# Varying an antibody against an XRE-family regulator

A lone glutamate stands out in this binding site, the only acidic residue on a patch of helices and loops rich in alanine, glycine, serine and valine. It belongs to the target, a transcriptional regulator with an XRE-family helix-turn-helix domain from the Rhizobium/Agrobacterium group.

The target sequence: MAQNYPLERPAFPVEETTSNPVSLHPVDQEVGKRIRVRRQQLRISQAALGAGVGVSFQQIQKYERGANRVSSSVLYEIAAVLDVPMAYFFETLSKPGCGSGAALSRKAEIREEFIATDEGQRLVDTFMTIPKKMRPKFISLLATFSSAND

The starting binder, an antibody Fv: VH: QVQLQQSGPRLVRPSQTLSLTCAISGDSISNTYVWWSWIRQSPSRGLEWLGNTYSRQGSDNDYAVSVKSRITVNPDTSRNQFTLQLNSVTPEDTALYYCARGDRGYKRIDLVFDYWGQGTLVTVSS VL: QSALTQPASVSGSPGQSITISCTGTSSVVENLQYLSWYQQHPDKAPKVLLYEVSKRPSGVSSRFSGSKSGNTASLTISGLQAEDQADYHCSSLTNSPQFVFGGGTKLTVL

The predicted pose of the binder on its target:
């Protein structure tokens, strides 16, 4: 009774075409698409862009399809040739940092806003002239004023 | 001052490999703002671009369609030079061969061959 | 067959201005803005005269100028001199990324 199992192996997995080596990183795909869109707006051929940034025609094609990562140095030069800021290539993606540190950012934002004001800069500049040994005493004095107000 | 000095044999028999060398002075084969080319000239076809090698890591070479199956251009960083190898030559490969530097510009596209070697006349005959 | 067509020859007298044309086929017209011009004296390598149609490298006389209209780029040499007698080549890119040269134009100074 130990028969060969009548296993109906499906032919080849045709669906994995979606998942994998085409597993082009979504960021690389969007960067490539943005390169292509801007290059076409400027009527620059892939050949001219490749020669202009020192890579082969095939490499530009791979970048635009998202099949290859674009090194930061090459992307910087592409941005310069295409007359866009580096951020242009990422504008359609979720912004990095929007979710990170969100719980802490309220206080950090308040500090950054204060430091940008004339008052904040004058306070920091003056505080930095205080001898290092004295700084804790000055901070303690300020804290006294803070708690004295109720 | 950039100078390109060519060397190699002047006579090659049909079906053999043509091999030429271009030595660079006043610049580096690794200069990322330029590319390095072979171009040949014959009375019947005029100037004919053969191929480029690039110094950026990971870049393939570009080759003319007419010779793509037979050509290799190799940089040699230790000797600051690059070579042309053209396999399976025929008498139609008889030409004056030049190496050249291409300048791609910075923040723009300047596609120009700004320095050329002295030329090497290669005859392919039995 | 070249994607860039030049007249086989042109001639002029000293002091005159002459123009050499370089006409691109559809395979190169998208890249004519990158066209370059080279001067080649007998038994010498080509030497760049112009790039990006009209830009002149340091050391090239202002007598050499370039322009583009439609599918045609033009090299103009003003104040023609005996030493301008040479071959002149244009060059650009095709869409199927080939650097190409025109057939060359022989300039004779009369």
């Amino acid at each position: 009774m130990a028969q060969n199992y009548p296993l109906e192996r499906p032919a080849f997995p045709v669906e994995e075409t979606t998942s994998n080596p085409v597993s082009l990183h979504p960021v690389d795909q969007e960067v490539g698409k943005r390169i292509r869109v801007r290059r076409q707006q400027l009527r620059i051929s892939q050949a001219a862009l490749g020669a202009g940034v020192g890579v082969s025609f095939q490499q530009i094609q791979k970048y635009e399809r998202g099949a290859n990562r674009v090194s930061s140095s090459v992307l910087y030069e592409i941005a310069a040739v295409l007359d866009v800021p580096m951020a242009y290539f990422f504008e359609t993606l979720s912004k990095p940092g929007c979710g990170s540190g969100a719980a802490l950012s309220r206080k950090a934002e308040i500090r950054e806003e204060f430091i940008a004001t004339d008052e904040g800069q004058r306070l920091v500049d003056t505080f930095m002239t205080i001898p290092k040994k004295m700084r804790p005493k000055f901070i303690s004095l300020l804290a006294t004023f803070s708690s004295a107000n109720d | 001052q950039v100078q390109l000095q060519q060397s190699g044999p002047r006579l090659v028999r049909p079906s053999q490999t043509l091999s030429l060398t271009c030595a660079i002075s006043g610049d580096s084969i690794s200069n990322t703002y330029v590319w390095w080319s072979w171009i040949r000239q014959s009375p019947s076809r005029g100037l004919e671009w053969l191929g480029n090698t690039y110094s950026r890591q990971g870049s393939d070479n570009d080759y003319a369609v007419s010779v793509k199956s037979r050509i290799t251009v190799n940089p040699d960083t230790s000797r600051n030079q690059f070579t042309l190898q053209l396999n399976s030559v025929t008498p139609e490969d008889t030409a004056l061969y030049y190496c050249a530097r291409g300048d791609r510009g910075y923040k723009r596209i300047d596609l120009v061959f700004d320095y050329w070697g002295q030329g090497t006349l290669v005859t392919v005959s039995s | 067959q070249s994607a860039l067509t030049q007249p086989a020859s042109v001639s002029g007298s000293p002091g005159q201005s002459i123009t050499i044309s370089c006409t691109g086929t559809s395979s190169v017209v998208e890249n004519l803005q990158y066209l370059s011009w080279y001067q080649q004296h007998p038994d010498k390598a080509p030497k760049v005269l112009l790039y990006e149609v009209s830009k002149r490298p340091s050391g090239v006389s202002s007598r050499f100028s370039g322009s583009k209209s439609g599918n045609t780029a033009s090299l103009t040499i003003s104040g023609l001199q005996a030493e301008d007698q040479a071959d002149y080549h244009c060059s650009s890119l095709t869409n199927s990324p080939q650097f190409v040269f025109g057939g060359g134009t022989k300039l004779t100074v009369l």

Numbering runs sequentially along each chain, and "heavy" and "light" always refer to the binder. Every structure and outcome here is computed, so each verdict comes from a prediction and none from an assay.

## Light Glu30Asp

If the budget covers only variants that improve binding, does light Glu30Asp qualify? It doesn't; predicted binding is flat.

Light Glu30, in CDR-L1, only grazes target Arg43 and Ser45. Aspartate keeps the charge on a shorter side chain and brushes Arg43 alone, so little seems to be at stake. The starting design stays.

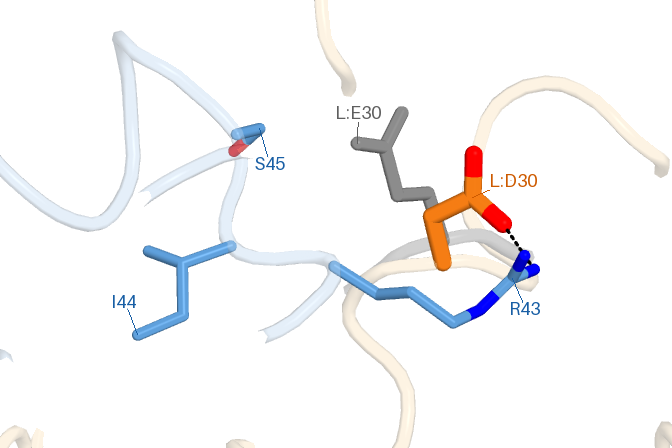
Light Glu30Asp, with the old side chain in gray, the new one in orange, and target Arg43, Ile44 and Ser45 in blue. Each close-up shows one of several predicted models, with close polar atoms joined by dashes; the discussion ignores those that don't recur across predictions.

## Heavy Lys107Arg

Is heavy Lys107Arg good or bad for binding? Neither, according to the prediction.

Both long, positive side chains rest against target Ala80 from CDR-H3. Elsewhere, the backbone of heavy Gly58 loses a hydrogen bond to target Gln59, at no apparent net cost. Lysine is kept.

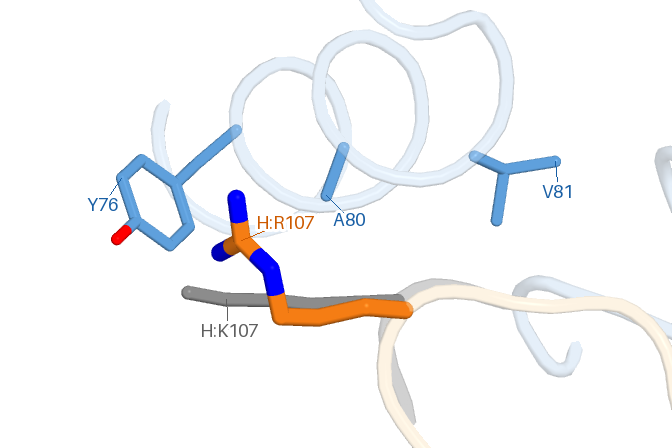
Heavy Lys107Arg beside target Tyr76, Ala80 and Val81.

## Heavy Ser59Thr

Is it true that with heavy Ser59Thr the antibody no longer binds as well as the best design so far? No; it is now predicted to bind better.

In CDR-H2, serine only skims target Gly54, Val55, Ser56 and Gln59. Threonine settles against Val55 and hydrogen bonds to both the backbone and side chain of Ser56. Heavy Asp62 also gains a hydrogen bond to the backbone of target Phe57, while heavy Arg56 loses contact with target Gly54.

Threonine's extra methyl group probably adds packing and helps orient the hydroxyl toward the target loop. This replacement is carried forward.

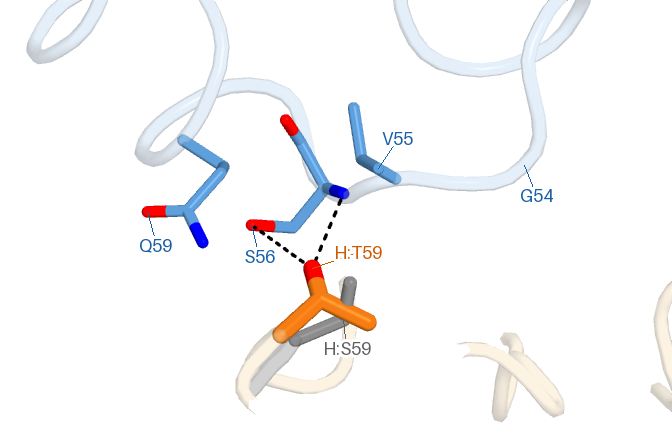
Heavy Ser59Thr with target Gly54, Val55, Ser56 and Gln59.

## Light Asn31Asp

Does light Asn31Asp make the binder less sticky toward the target? No, it is predicted to be about equally sticky.

This CDR-L1 asparagine hydrogen bonds to target Ser45, and aspartate does too. The two are similar in shape and can both accept a bond from a hydroxyl, which may be why the new charge matters little. Asparagine stays.

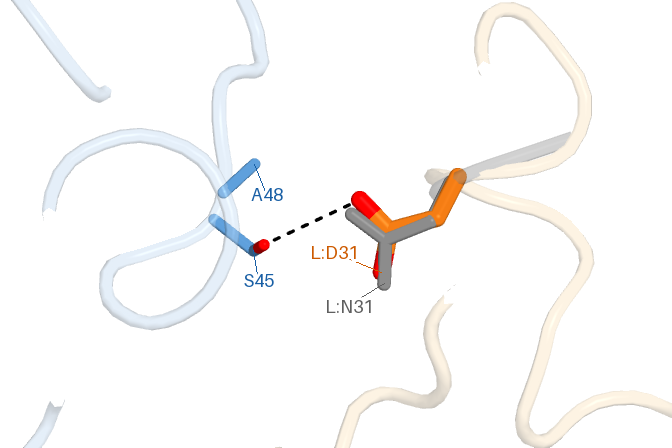
Light Asn31Asp beside target Ser45 and Ala48.

## Heavy Arg104Thr

Does heavy Arg104Thr earn a place on a budget reserved for improvements? It doesn't; predicted binding goes down.

From CDR-H3, arginine lies along target Ala51 through Gly54, hydrogen bonds to the backbone of Gly52 and forms a salt bridge with target Glu77. Threonine retains only the packing against Gly52. Short and neutral, it cannot replace the salt bridge, and a new contact between heavy Arg56 and target Val55 apparently fails to compensate. The variant is set aside.

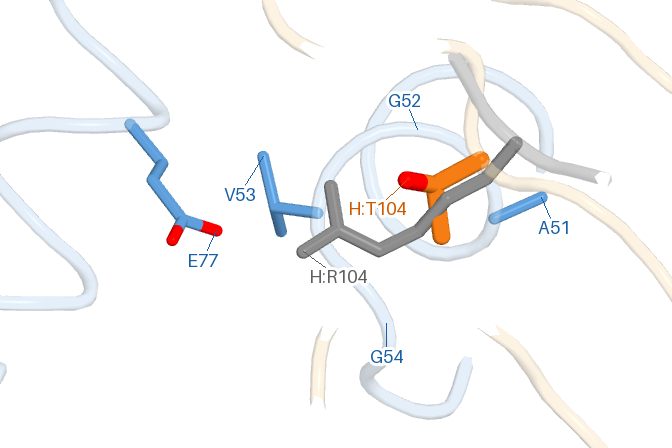
Heavy Arg104Thr with target Ala51 through Gly54 and Glu77.

## Heavy Tyr54Leu

Is heavy Tyr54Leu good or bad for binding? Bad, the prediction says.

This CDR-H2 tyrosine covers target Gly54, Val55 and Ser56, whereas leucine finds no lasting contact. The binder shifts, and heavy Gly58 loses its hydrogen bond to target Gln59. Heavy Thr59 gives up both its packing on target Val55 and its bond to the Ser56 backbone.

A flat ring suits the exposed backbone around a glycine, and here it likely steadies its neighbors as well. Tyrosine remains.

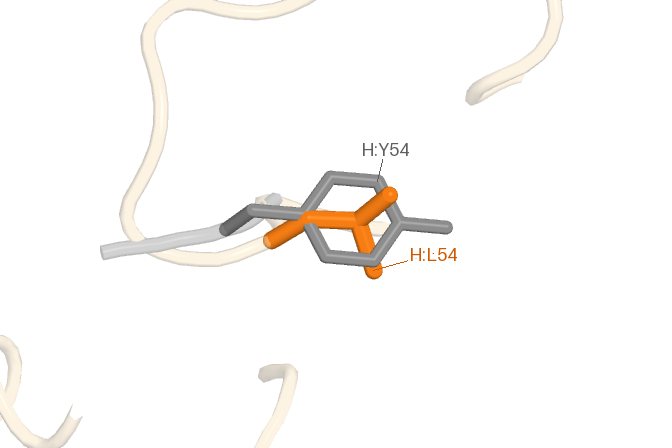
Heavy Tyr54Leu, with the old binder laid onto the new pose and no target residue close enough to draw.

## Heavy Arg104Glu

Is it true that heavy Arg104Glu leaves the antibody binding less well than the best design so far? Yes; it is predicted to bind far less well.

Arginine pairs with target Glu77 and donates a hydrogen bond to the target Gly52 backbone. Glutamate is suited to neither job and would plausibly repel Glu77. That remains an inference, because this variant cannot be placed reliably on the target. It is dropped.

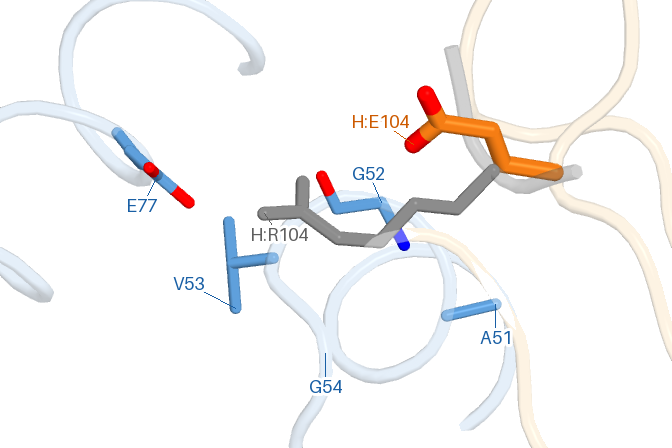
Heavy Arg104Glu with target Ala51 through Gly54 and Glu77.

## Light Asn31Tyr

With light Asn31Tyr, does the binder become less sticky? Yes, less sticky in the prediction.

Tyrosine leans on target Ser45 but loses the hydrogen bond that asparagine makes to it. Heavy Leu111 also comes away from target Ala48, although heavy Arg56 regains contact with target Gly54. Since aspartate is tolerated here, the position seems to prefer a compact hydrogen bonding partner to a bulky ring. Asparagine is retained.

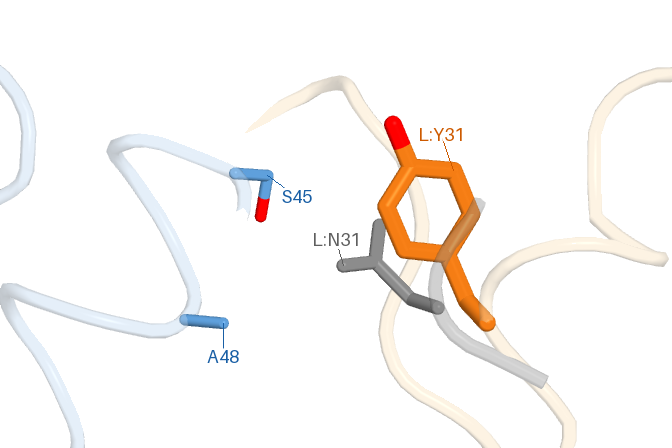
Light Asn31Tyr beside target Ser45 and Ala48.

## Heavy Arg104Tyr

If only stronger binders are worth paying for, does heavy Arg104Tyr qualify? It doesn't; predicted binding falls steeply.

Tyrosine can donate a hydrogen bond, but it has no positive charge for target Glu77, and its rigid ring may fit poorly along arginine's path over target Ala51 through Gly54. No dependable arrangement of the complex emerges, so there are no new contacts to check this against. Arginine stays.

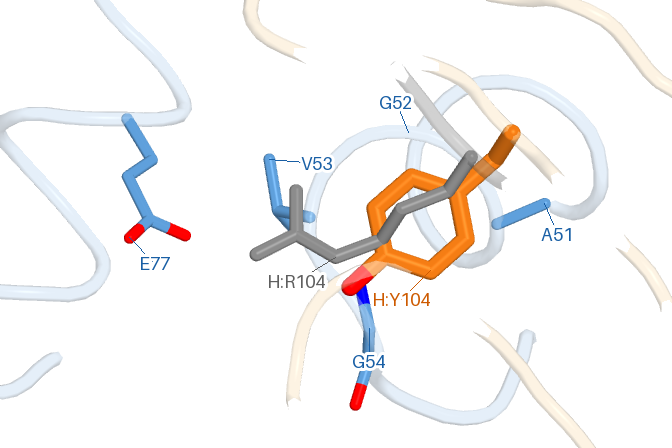
Heavy Arg104Tyr with target Ala51 through Gly54 and Glu77.

## Heavy Asp110Ile

Is heavy Asp110Ile good or bad for binding? Good, as computed.

Neither residue at this CDR-H3 position keeps up any contact with the target, so the contacts don't explain the gain. Its neighbors, heavy Ile109 and Leu111, sit on a nonpolar patch around target Ala48, and removing the charge between them might favor the loop's bound shape. The replacement joins heavy Ser59Thr in the best design so far.

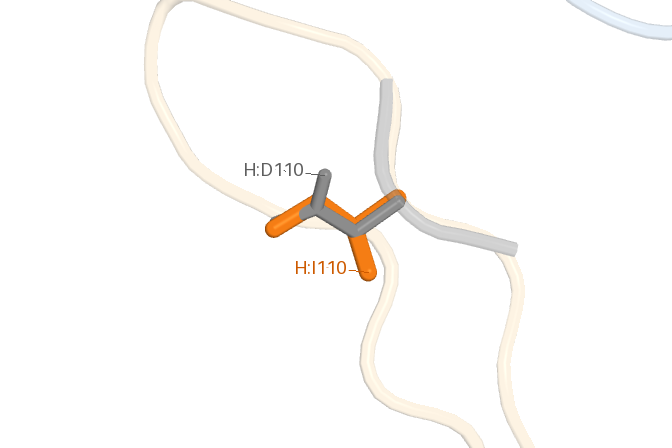
Heavy Asp110Ile, with no target residue near enough to draw.

## Heavy Arg104Val

Is it true that with heavy Arg104Val the antibody falls short of the best design so far? Yes; it is expected to bind less well.

Valine preserves arginine's packing against target Gly52 and Val53, but loses the Gly52 backbone hydrogen bond and the Glu77 salt bridge. New contacts form between heavy Trp35 and target Ala51, and between heavy Thr59 and target Gln59. A decline despite all this packing suggests that arginine's polar tip is what is missed. Valine is not adopted.

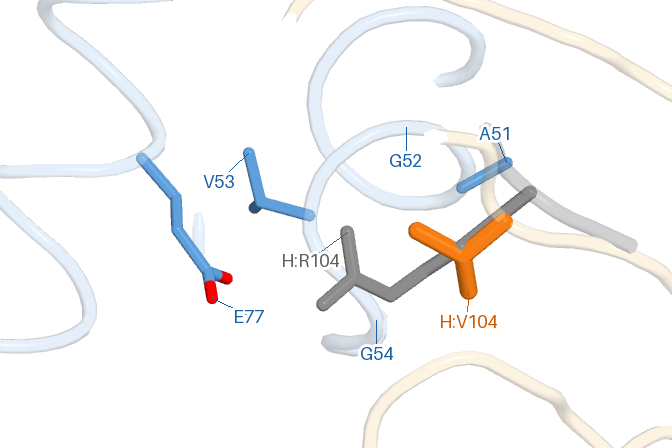
Heavy Arg104Val with target Ala51 through Gly54 and Glu77.

## Light Pro97Gly

Does light Pro97Gly leave the binder less sticky toward the target? No, it is predicted to become stickier.

Proline in CDR-L3 presses against target Ala47 and Phe57, while glycine hardly reaches them, so direct contact cannot account for the improvement. Proline's ring restricts the backbone, and lifting that restriction may let the loop settle more comfortably. Glycine is carried forward.

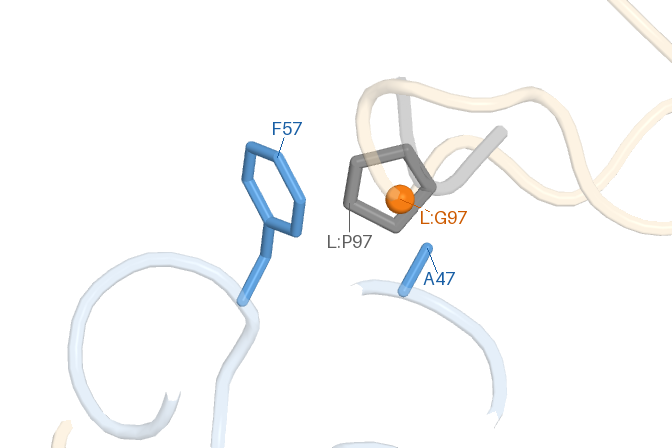
Light Pro97Gly beside target Ala47 and Phe57.

## Heavy Arg104Trp

With funds only for gains in binding, does heavy Arg104Trp make the cut? It doesn't; computed binding drops sharply.

Tryptophan spreads across target Ala51 through Gly54, where arginine in the best design so far rests on just Gly52 and Val53. Yet it makes neither the backbone hydrogen bond nor the salt bridge to target Glu77. Broader coverage appears to be a poor substitute for those bonds, and the bulk may carry its own cost. Arginine is kept.

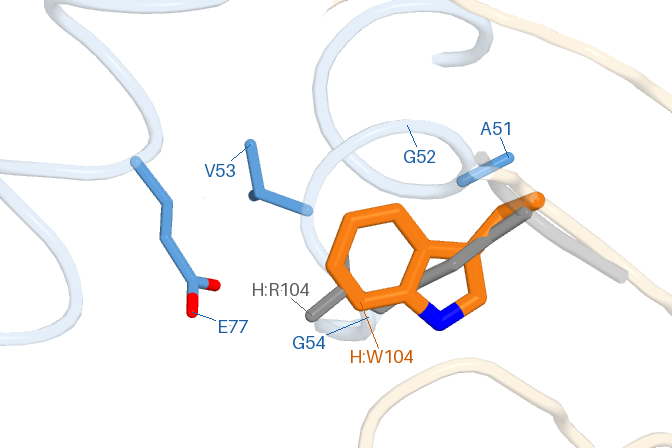
Heavy Arg104Trp with target Ala51 through Gly54 and Glu77.

## Light Gly97Phe

Is light Gly97Phe good or bad for binding? Neither; the prediction is about the same.

Phenylalanine makes firm contact with target Ala47 and Phe57, which glycine only grazes, and adds Ala51. Heavy Lys107 gains a hydrogen bond to target Tyr76, but packing is lost between heavy Thr59 and target Val55, and between light Leu93 and target Ala48.

These changes may cancel out. That such different residues fare alike suggests the earlier gain comes from removing proline, more than from making room. Glycine stays.

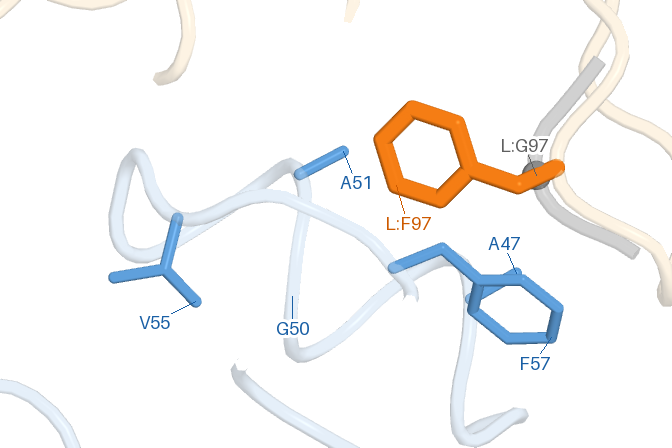
Light Gly97Phe among target Ala47, Gly50, Ala51, Val55 and Phe57.

## Heavy Ser59Thr, heavy Asp110Ile and light Pro97Gly together

The best design overall carries these three replacements. It is predicted to bind far better than the start, through a confidently modelled interface.

Its sequence: VH: QVQLQQSGPRLVRPSQTLSLTCAISGDSISNTYVWWSWIRQSPSRGLEWLGNTYSRQGTDNDYAVSVKSRITVNPDTSRNQFTLQLNSVTPEDTALYYCARGDRGYKRIILVFDYWGQGTLVTVSS VL: QSALTQPASVSGSPGQSITISCTGTSSVVENLQYLSWYQQHPDKAPKVLLYEVSKRPSGVSSRFSGSKSGNTASLTISGLQAEDQADYHCSSLTNSGQFVFGGGTKLTVL

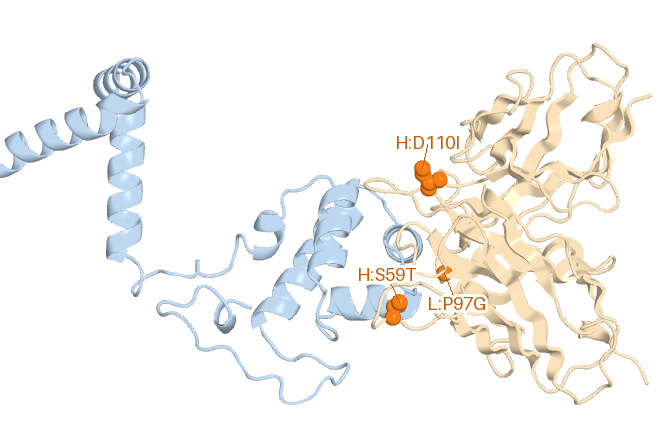
The whole final complex, with the target in pale blue, the binder in pale orange and the side chains that differ from the start as orange spheres.

## What this target wants from a binder

The predictions favor arginine at heavy 104, where it reaches both target Glu77 and the Gly52 backbone. Threonine and valine do worse there, and glutamate, tyrosine and tryptophan far worse. Heavy Arg56 forms a second salt bridge to Glu77, while heavy Ile109 and Leu111 and light Tyr34 and Leu93 cover the patch around target Ala48, though no variant tests these five.

Along target Gly54 to Ser56, the favored pairing is a tyrosine ring at heavy 54 and threonine at heavy 59. Target Ser45 is best met by a small hydrogen bonding residue at light 31. With little direct contact involved, the predictions also prefer isoleucine to aspartate at heavy 110, and glycine to proline at light 97, where phenylalanine serves about as well as glycine.

They argue against swapping the ring at heavy 54 for leucine, and against trading the polar bonds at heavy 104 or light 31 for packing alone.